# Side-chain changes in a minibinder for a Lysobacter protein

The target is a secreted and surface protein from Lysobacter.

Target sequence: MAPAGAMADSAARALPETAPKNLLEVAAAQGSFSIFCDSVERAGLTELLNGNGPFTAFIPIDAAFGKLPEGMLETLFRPENKSQLADVLYGHLVPKRKTVVEFERWDALKTVNGRNVAIQSVNKQVSFGTGKVMLPNIYSSNAVIHGIDRVNLPTN

Starting binder sequence: SEEEEAEAILAQVKNPELRRIARRALRKLRRIQRRGGSLKEVQREIERLKEEALRRFSDPEIQHKVPPTFVRITILMVNSFGDEDLLQ

The two are predicted to dock like this:
């Protein structure tokens, strides 16, 4: 049995020719971030998120979008609300990579649109704004992803 | 490099006046950084320059290009600071 396992082991360690997947590719592969990925395309943020970053992305899982008030996601997805949708998404992006353990040192993080978002850590459960981190430390080539269970909305 | 990333930001701005505003913004922000200005000072100045640019344009096609342009500037500038500056 030529260990397909030996070749598989080699492939599993490192494939220098396989480029590490970026934030959007990783998010799409997770299966939990379908609505986020759709929202990025609709807001016109694909090129931004394909950029070098680095970022920390607090990505709402699909169930988090289900907690929005009835009709709100549909409204945000209308073409005339593209800028509002983008502003919501900016509130989930922080420059620089931060793993979940690093959040014990922070009361707030400043997002790419200049807003401060509270960080709370209780019994090793971290919250970013209103969202609890459910899927921490998902690594990509240009970002660290943390899946959260609520969508943070801008005040005003 | 930072210079390459700055030029990429500017190249994506199609409106020449907004591009000139963005170029001046980047030069000013780098000058603040070089003289030892804080990350908070840089972030405050980014917000001021963004608001100034929003007031400059009445055309909605240009106006809604302002926030993404300044988001890219923010990412570039914040990532040029060390991690210690973010702990403050």
């Amino acid at each position: 049995m030529a260990p397909a396992g030996a070749m598989a082991d080699s492939a599993a360690r490192a494939l220098p020719e396989t480029a590490p997947k970026n934030l959007l590719e990783v998010a799409a592969a997770q299966g939990s971030f379908s609505i986020f990925c759709d929202s990025v395309e609709r807001a016109g943020l694909t090129e931004l998120l394909n950029g070098n970053g680095p970022f920390t992305a607090f990505i709402p899982i699909d169930a988090a979008f289900g907690k929005l008030p009835e009709g709100m996601l549909e409204t945000l997805f209308r073409p005339e609300n593209k800028s509002q949708l983008a502003d919501v998404l900016y509130g989930h992006l922080v420059p620089k990579r931060k793993t979940v353990v690093e959040f014990e040192r922070w009361d707030a993080l400043k997002t790419v649109n200049g807003r401060n978002v509270a960080i709370q850590s209780v019994n090793k459960q971290v919250s970013f704004g209103t969202g609890k981190v459910m899927l921490p430390n998902i690594y990509s080539s240009n970002a660290v992803i943390h899946g959260i269970d609520r969508v943070n909305l801008p005040t005003n | 490099s930072e210079e390459e990333e700055a030029e990429a930001i500017l190249a994506q701005v199609k409106n020449p006046e907004l591009r000139r505003i963005a170029r001046r913004a980047l030069r000013k922000l780098r000058r603040i950084q070089r003289r030892g200005g804080s990350l908070k000072e840089v972030q405050r100045e980014i917000e001021r320059l963004k608001e100034e640019a929003l007031r400059r344009f009445s055309d909605p096609e240009i106006q809604h290009k302002v926030p993404p342009t300044f988001v890219r500037i923010t990412i570039l500038m914040v990532n040029s600071f060390g991690d210690e500056d973010l702990l403050q």

All structures and binding outcomes here come from computation, not experiment.

## Trial 1: Q43R/P67G

What happens with arginine in binder helix 3 and glycine in helix 4?

Prediction: Q43R/P67G ranks higher than the start and becomes the working design. Like the glutamine, R43 rests against target K110, but it adds a hydrogen bond to the backbone of target T111, plausibly through its longer reach. Position 67 only grazes target Y90 before and after. Since the changes come together, neither can take the credit alone.

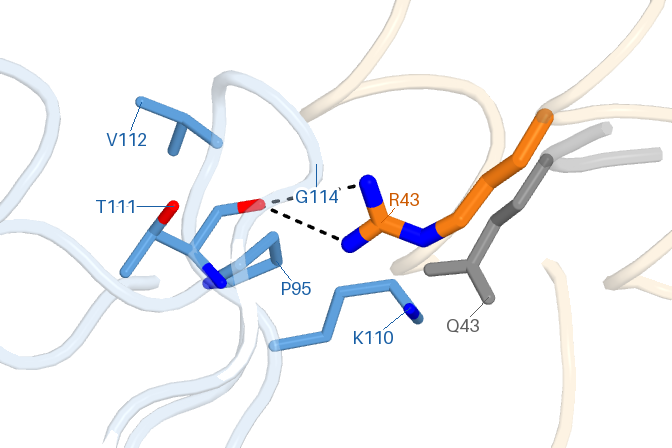
Q43R, with the old side chain gray, the new one orange, and target residues including K110 and T111 blue. Here and below, any dashes link polar atoms that lie close in one sampled model; a bond that most other predictions lack is treated as absent in the text.

## Trial 2: R43T/V78E

How does the binder fare with threonine in helix 3 and glutamate in helix 4?

Prediction: R43T/V78E is a much poorer predicted binder than the working design. T43 still meets target K110 but loses the bond to the target T111 backbone. E78 stays against target P95, putting a charge where valine offered a nonpolar match for the proline ring. Either change could account for the drop.

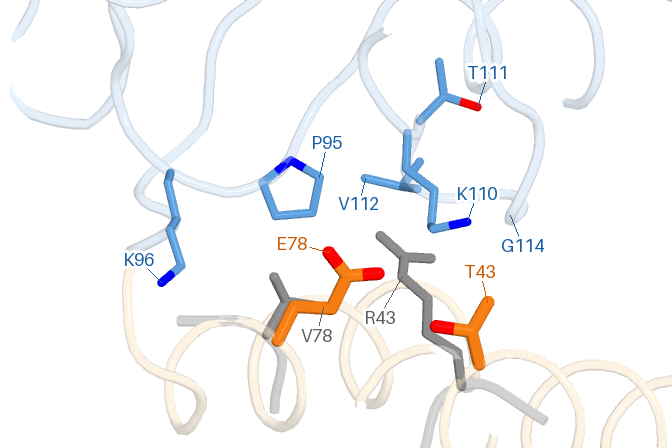
R43T/V78E near target P95, K110 and T111.

## Trial 3: T74Y/D83V

What follows from an aromatic ring in binder helix 4 and the removal of an acid from helix 5?

Prediction: T74Y/D83V ranks far lower. In the working design, T74 sits against target V112 and D83 forms salt bridges with target K96 and K98. The variant cannot be placed reliably, so crowding by tyrosine and lost charge pairing are only possible explanations.

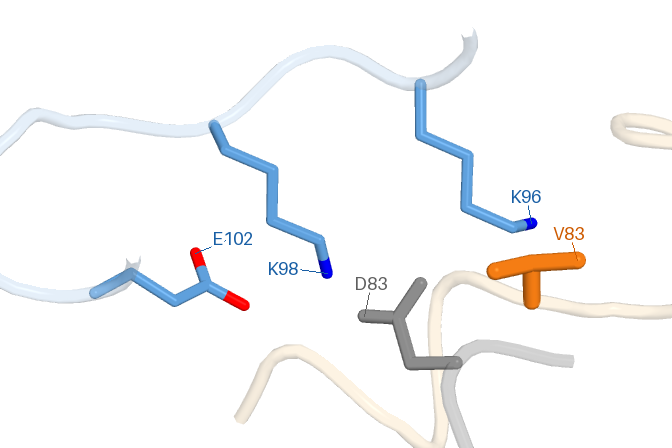
D83V laid onto the earlier design's pose, near target K96, K98 and E102.

## Trial 4: E4Q

Does neutralizing a glutamate in binder helix 1 matter?

Prediction: E4Q ranks about level with the working design and is not kept. Neither side chain makes lasting contact with the target, which fits the unchanged result.

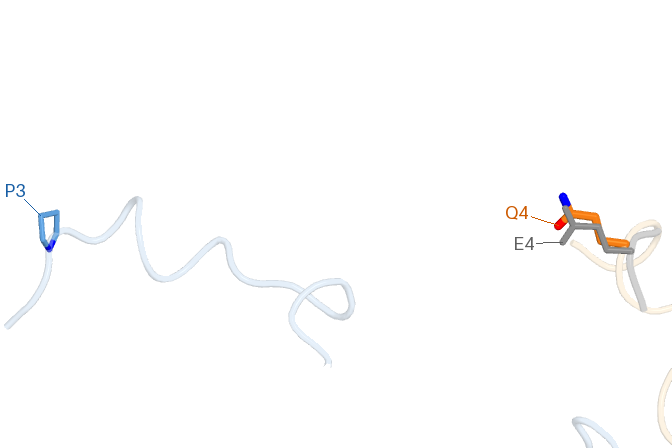
E4Q, shown with target P3.

## Trial 5: T74W

What does tryptophan do in place of a small threonine in binder helix 4?

Prediction: T74W underperforms badly in silico. W74 keeps the contact with target V112, reaches target K110, and hydrogen-bonds to the target backbone at T111 and V112. However, binder R43 loses its bond to target T111, and binder N79 loses its bonds to the target backbone at P54 and K96. The bulky ring seems to gain contacts by displacing its neighbours, a reading that also fits the tyrosine variant in trial 3.

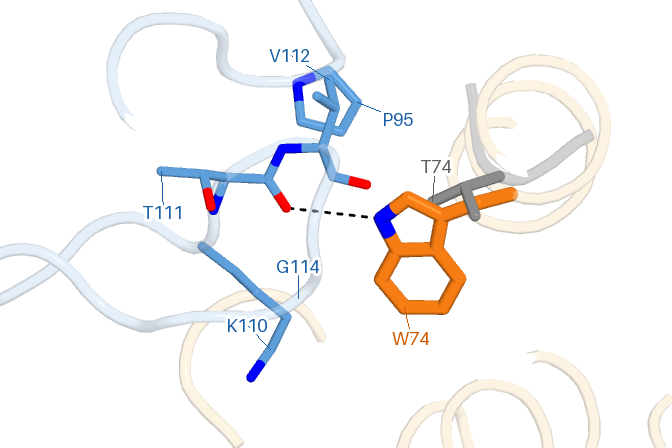
T74W among target K110, T111 and V112.

## Trial 6: V71L

How much difference does one extra carbon make at position 71 of binder helix 4?

Prediction: V71L is predicted to impair binding severely. V71 nestles among target L48, Y90 and V112, whereas the leucine variant has no dependable bound arrangement. Both residues are hydrophobic, so this patch probably selects for size and shape.

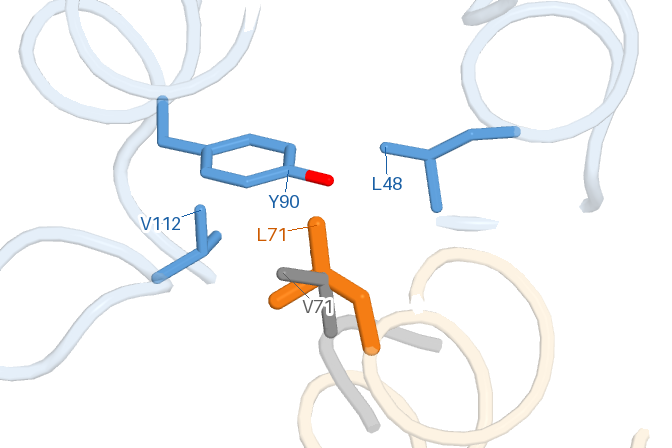
V71L beside target L48, Y90 and V112.

## Trial 7: D83R

What if the charge at position 83 in binder helix 5 is reversed?

Prediction: D83R ranks far below the working design. The aspartate pairs with target K96 and K98, and arginine would be expected to repel those lysines. The variant's placement is too uncertain to confirm this, but a need for the acid would also fit the D83V-containing variant.

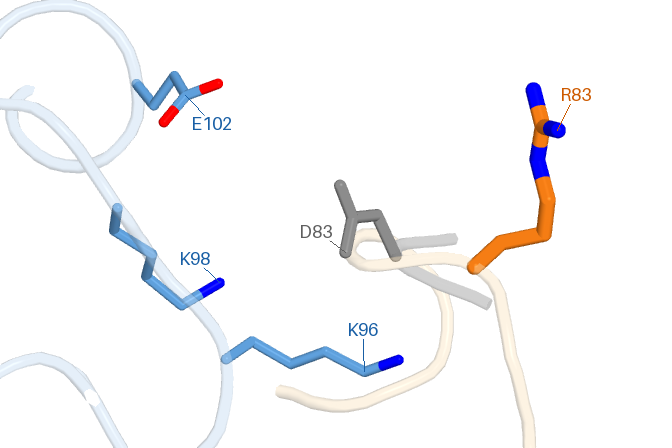
D83R near target K96, K98 and E102.

## Trial 8: N79V

How does valine compare with asparagine at position 79 in binder helix 4?

Prediction: N79V makes a far poorer predicted binder. N79 hydrogen-bonds to the target backbone at G53, P54 and K96, and lies against P54 and K96. The variant yields no trustworthy complex. Valine's side chain cannot form hydrogen bonds, so the change likely removes a polar anchor.

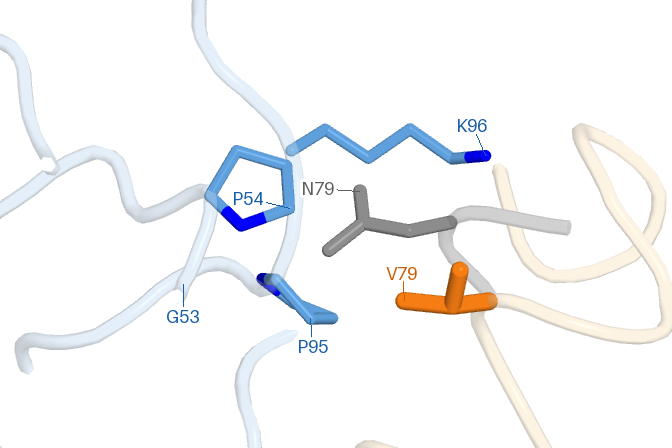
N79V with target G53, P54, P95 and K96.

## Trial 9: E4I/R72F

What comes of exchanging charged residues in binder helices 1 and 4 for hydrophobic ones?

Prediction: E4I/R72F ranks lower. Position 4 still has no stable partner on the target, and F72 leans on target L48 as the arginine does. The contacts do not explain the decline or show which change causes it.

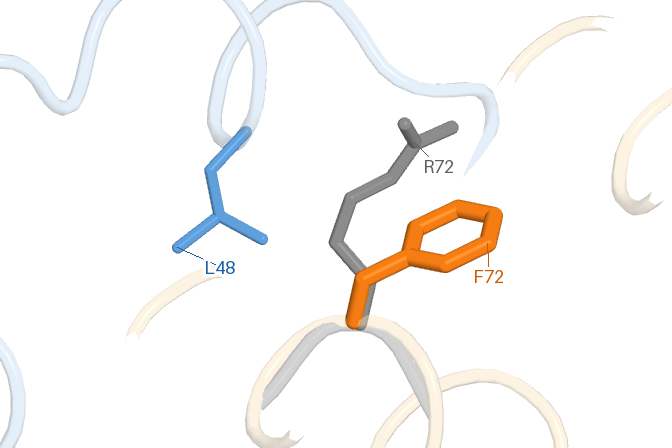
R72F next to target L48.

## Trial 10: L86E

What is the effect of replacing a leucine in binder helix 5 with an acid?

Prediction: L86E outperforms the working design in silico and is carried forward. Leucine simply lies against target K96, while glutamate keeps that contact and adds salt bridges to target K96 and K98. Nearby bonds rearrange: the binder G82 backbone gains a hydrogen bond to target K96, binder N79 loses its bond to that lysine's backbone, and binder D83 loses its bridge to target K98. Matching the lysines' positive charge appears to outweigh these losses.

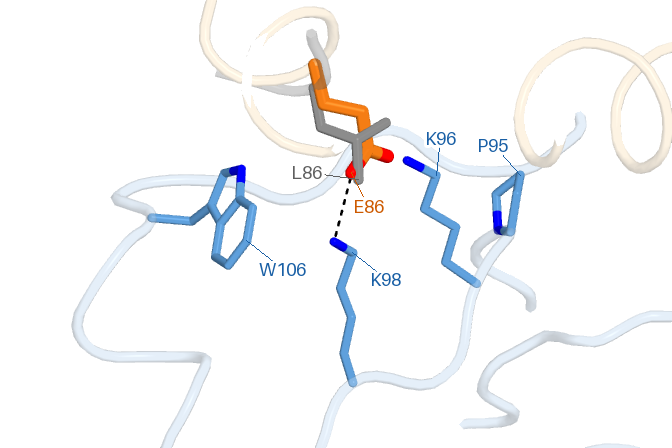
L86E near target K96, K98 and W106.

## Trial 11: Q12K

How does a positive charge at position 12 in binder helix 1 play out?

Prediction: With Q12K, the design ranks much lower. The glutamine's contact with target E47 becomes a salt bridge, and binder I75 gains contact with target F55. But binder R43 loses its bond to target T111 and sits close to the like-charged target K110, while binder N79 loses both its hydrogen bond and its packing with target P54. The new charge pair may shift the binder away from more valuable interactions.

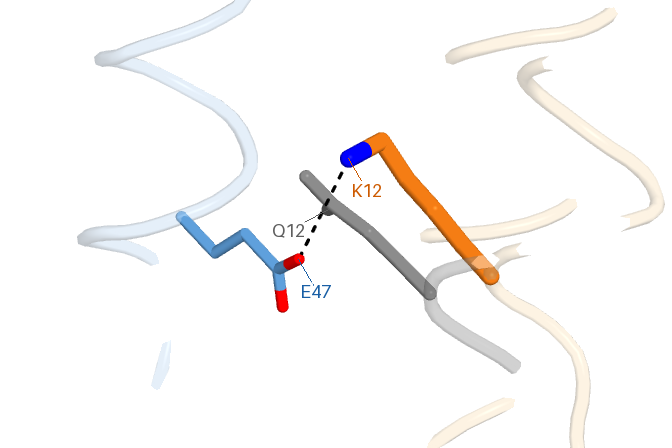
Q12K beside target E47.

## Trial 12: R72D

What happens when arginine 72 in binder helix 4 becomes aspartate?

Prediction: R72D is predicted to impair binding. Both residues touch target L48. Arginine's longer carbon chain might suit a leucine better, but the contacts show no clear cause.

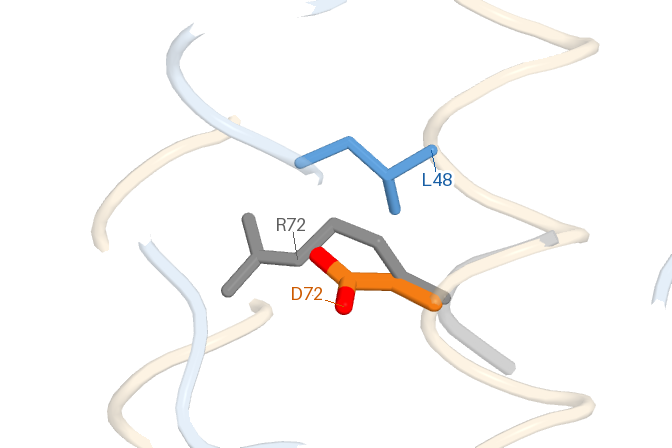
R72D alongside target L48.

## Trial 13: G82P

Does it matter if proline replaces glycine in the binder loop before helix 5?

Prediction: G82P leaves predicted binding essentially unchanged, and the working design keeps glycine. The G82 backbone hydrogen-bonds to target K96, whereas proline only brushes that lysine. This suggests that the bond contributes little, or that a stiffer loop offsets its loss.

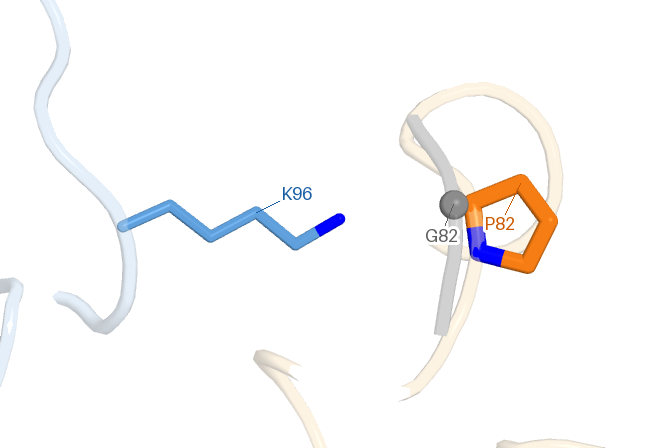
G82P near target K96.

## Trial 14: R72K

How does lysine, with the same charge, compare with arginine in binder helix 4?

Prediction: R72K underperforms in silico. Contact with target L48 persists, while the binder G82 backbone loses its bond to target K96. That loss is a doubtful explanation, since G82P gives up the same bond at no evident cost. Positive charge alone apparently cannot stand in for arginine here.

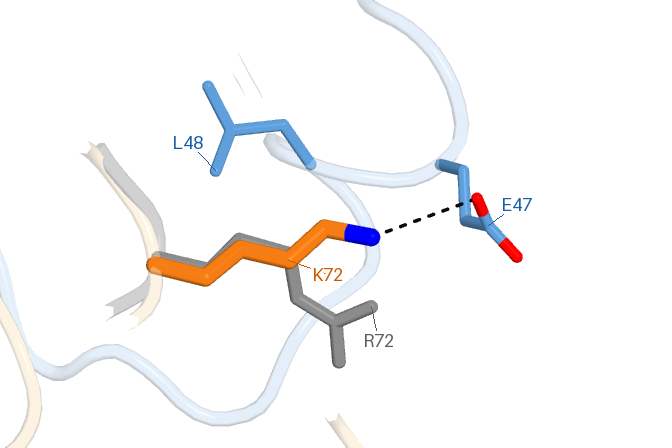
R72K with target E47 and L48.

## Trial 15: P68V

What does valine do in place of proline 68 in binder helix 4?

Prediction: P68V is a better predicted binder and becomes the working design. Proline rests on target L45, while valine only skims target L45, L48 and Y90. The gains appear elsewhere: binder E61 forms a salt bridge with target K82, binder H64 hydrogen-bonds to the target A43 backbone, and binder I75 meets target F55. The bond from binder G82 to target K96 is lost. Proline restricts the backbone and lacks an amide hydrogen, so replacing it may let the helix settle more favorably along the target.

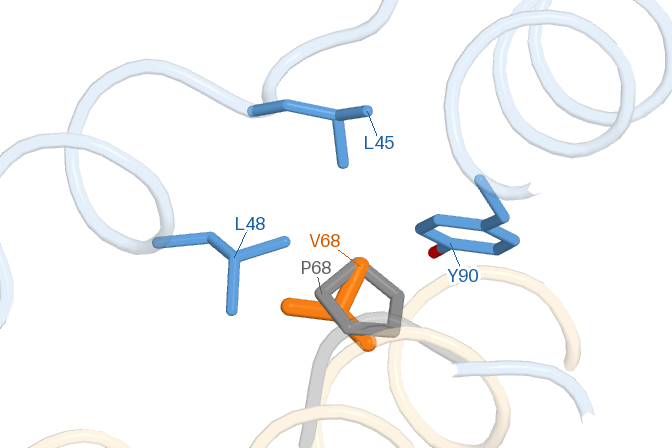
P68V near target L45, L48 and Y90.

## Trial 16: R72D

How does aspartate at position 72 fare now that binder helix 4 carries V68?

Prediction: R72D ranks about the same as the working design and is not adopted. Position 72 still touches target L48, and binder E5 loses a hydrogen bond to target N52. The same change ranks lower in trial 12, so any advantage of arginine seems to depend on the surrounding sequence, for reasons the contacts leave open.

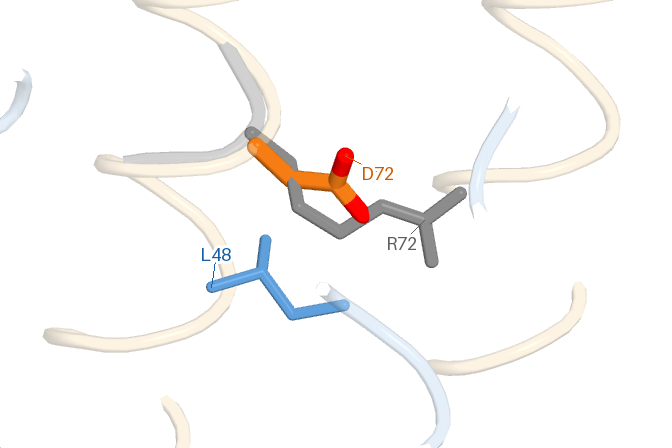
R72D next to target L48.

## The final design

The best design overall carries Q43R/P67G/P68V/L86E. It ranks far higher than the start, and its interface is predicted with confidence.

Final binder sequence: SEEEEAEAILAQVKNPELRRIARRALRKLRRIQRRGGSLKEVRREIERLKEEALRRFSDPEIQHKVGVTFVRITILMVNSFGDEDELQ

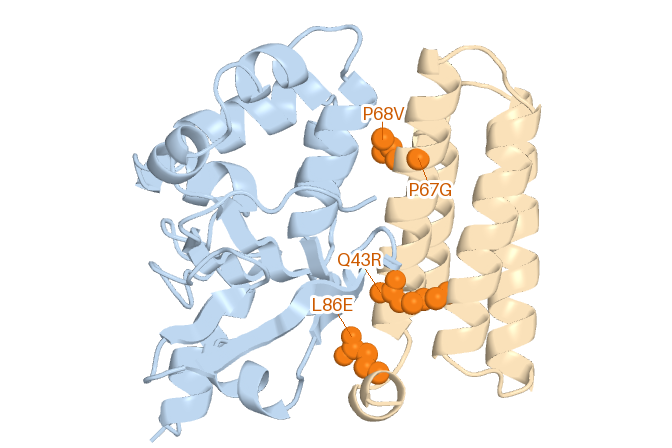
The whole final complex, with the target pale blue, the binder pale orange, and side chains that differ from the start as orange spheres.

## What this target wants from a binder

The predictions favor compact side chains along binder helix 4. V71 fits among target L48, Y90 and V112, T74 and I75 also cover target V112, and V78 meets target P95. Beside this largely nonpolar face, binder N79 supplies an amide that bonds to the target backbone. Valine is favored over proline at binder position 68, with binder E61 and H64 extending the interface to target K82 and A43.

In binder helix 5, the predictions favor acids facing the target's basic patch. In the final model, D83 pairs with target K96 and R105 and E86 with target K98, while L87 rests on target W106. In helix 3, R43 reaches the target T111 backbone, though it is never changed on its own.

The changes to avoid, by these predictions, are extra bulk at binder positions 71 and 74, valine at 79, a positive charge at 83 and lysine at 12. Nothing tried at 72 outranks arginine. Added contacts are not favored when they cost both R43 and N79 hydrogen bonds to the target backbone.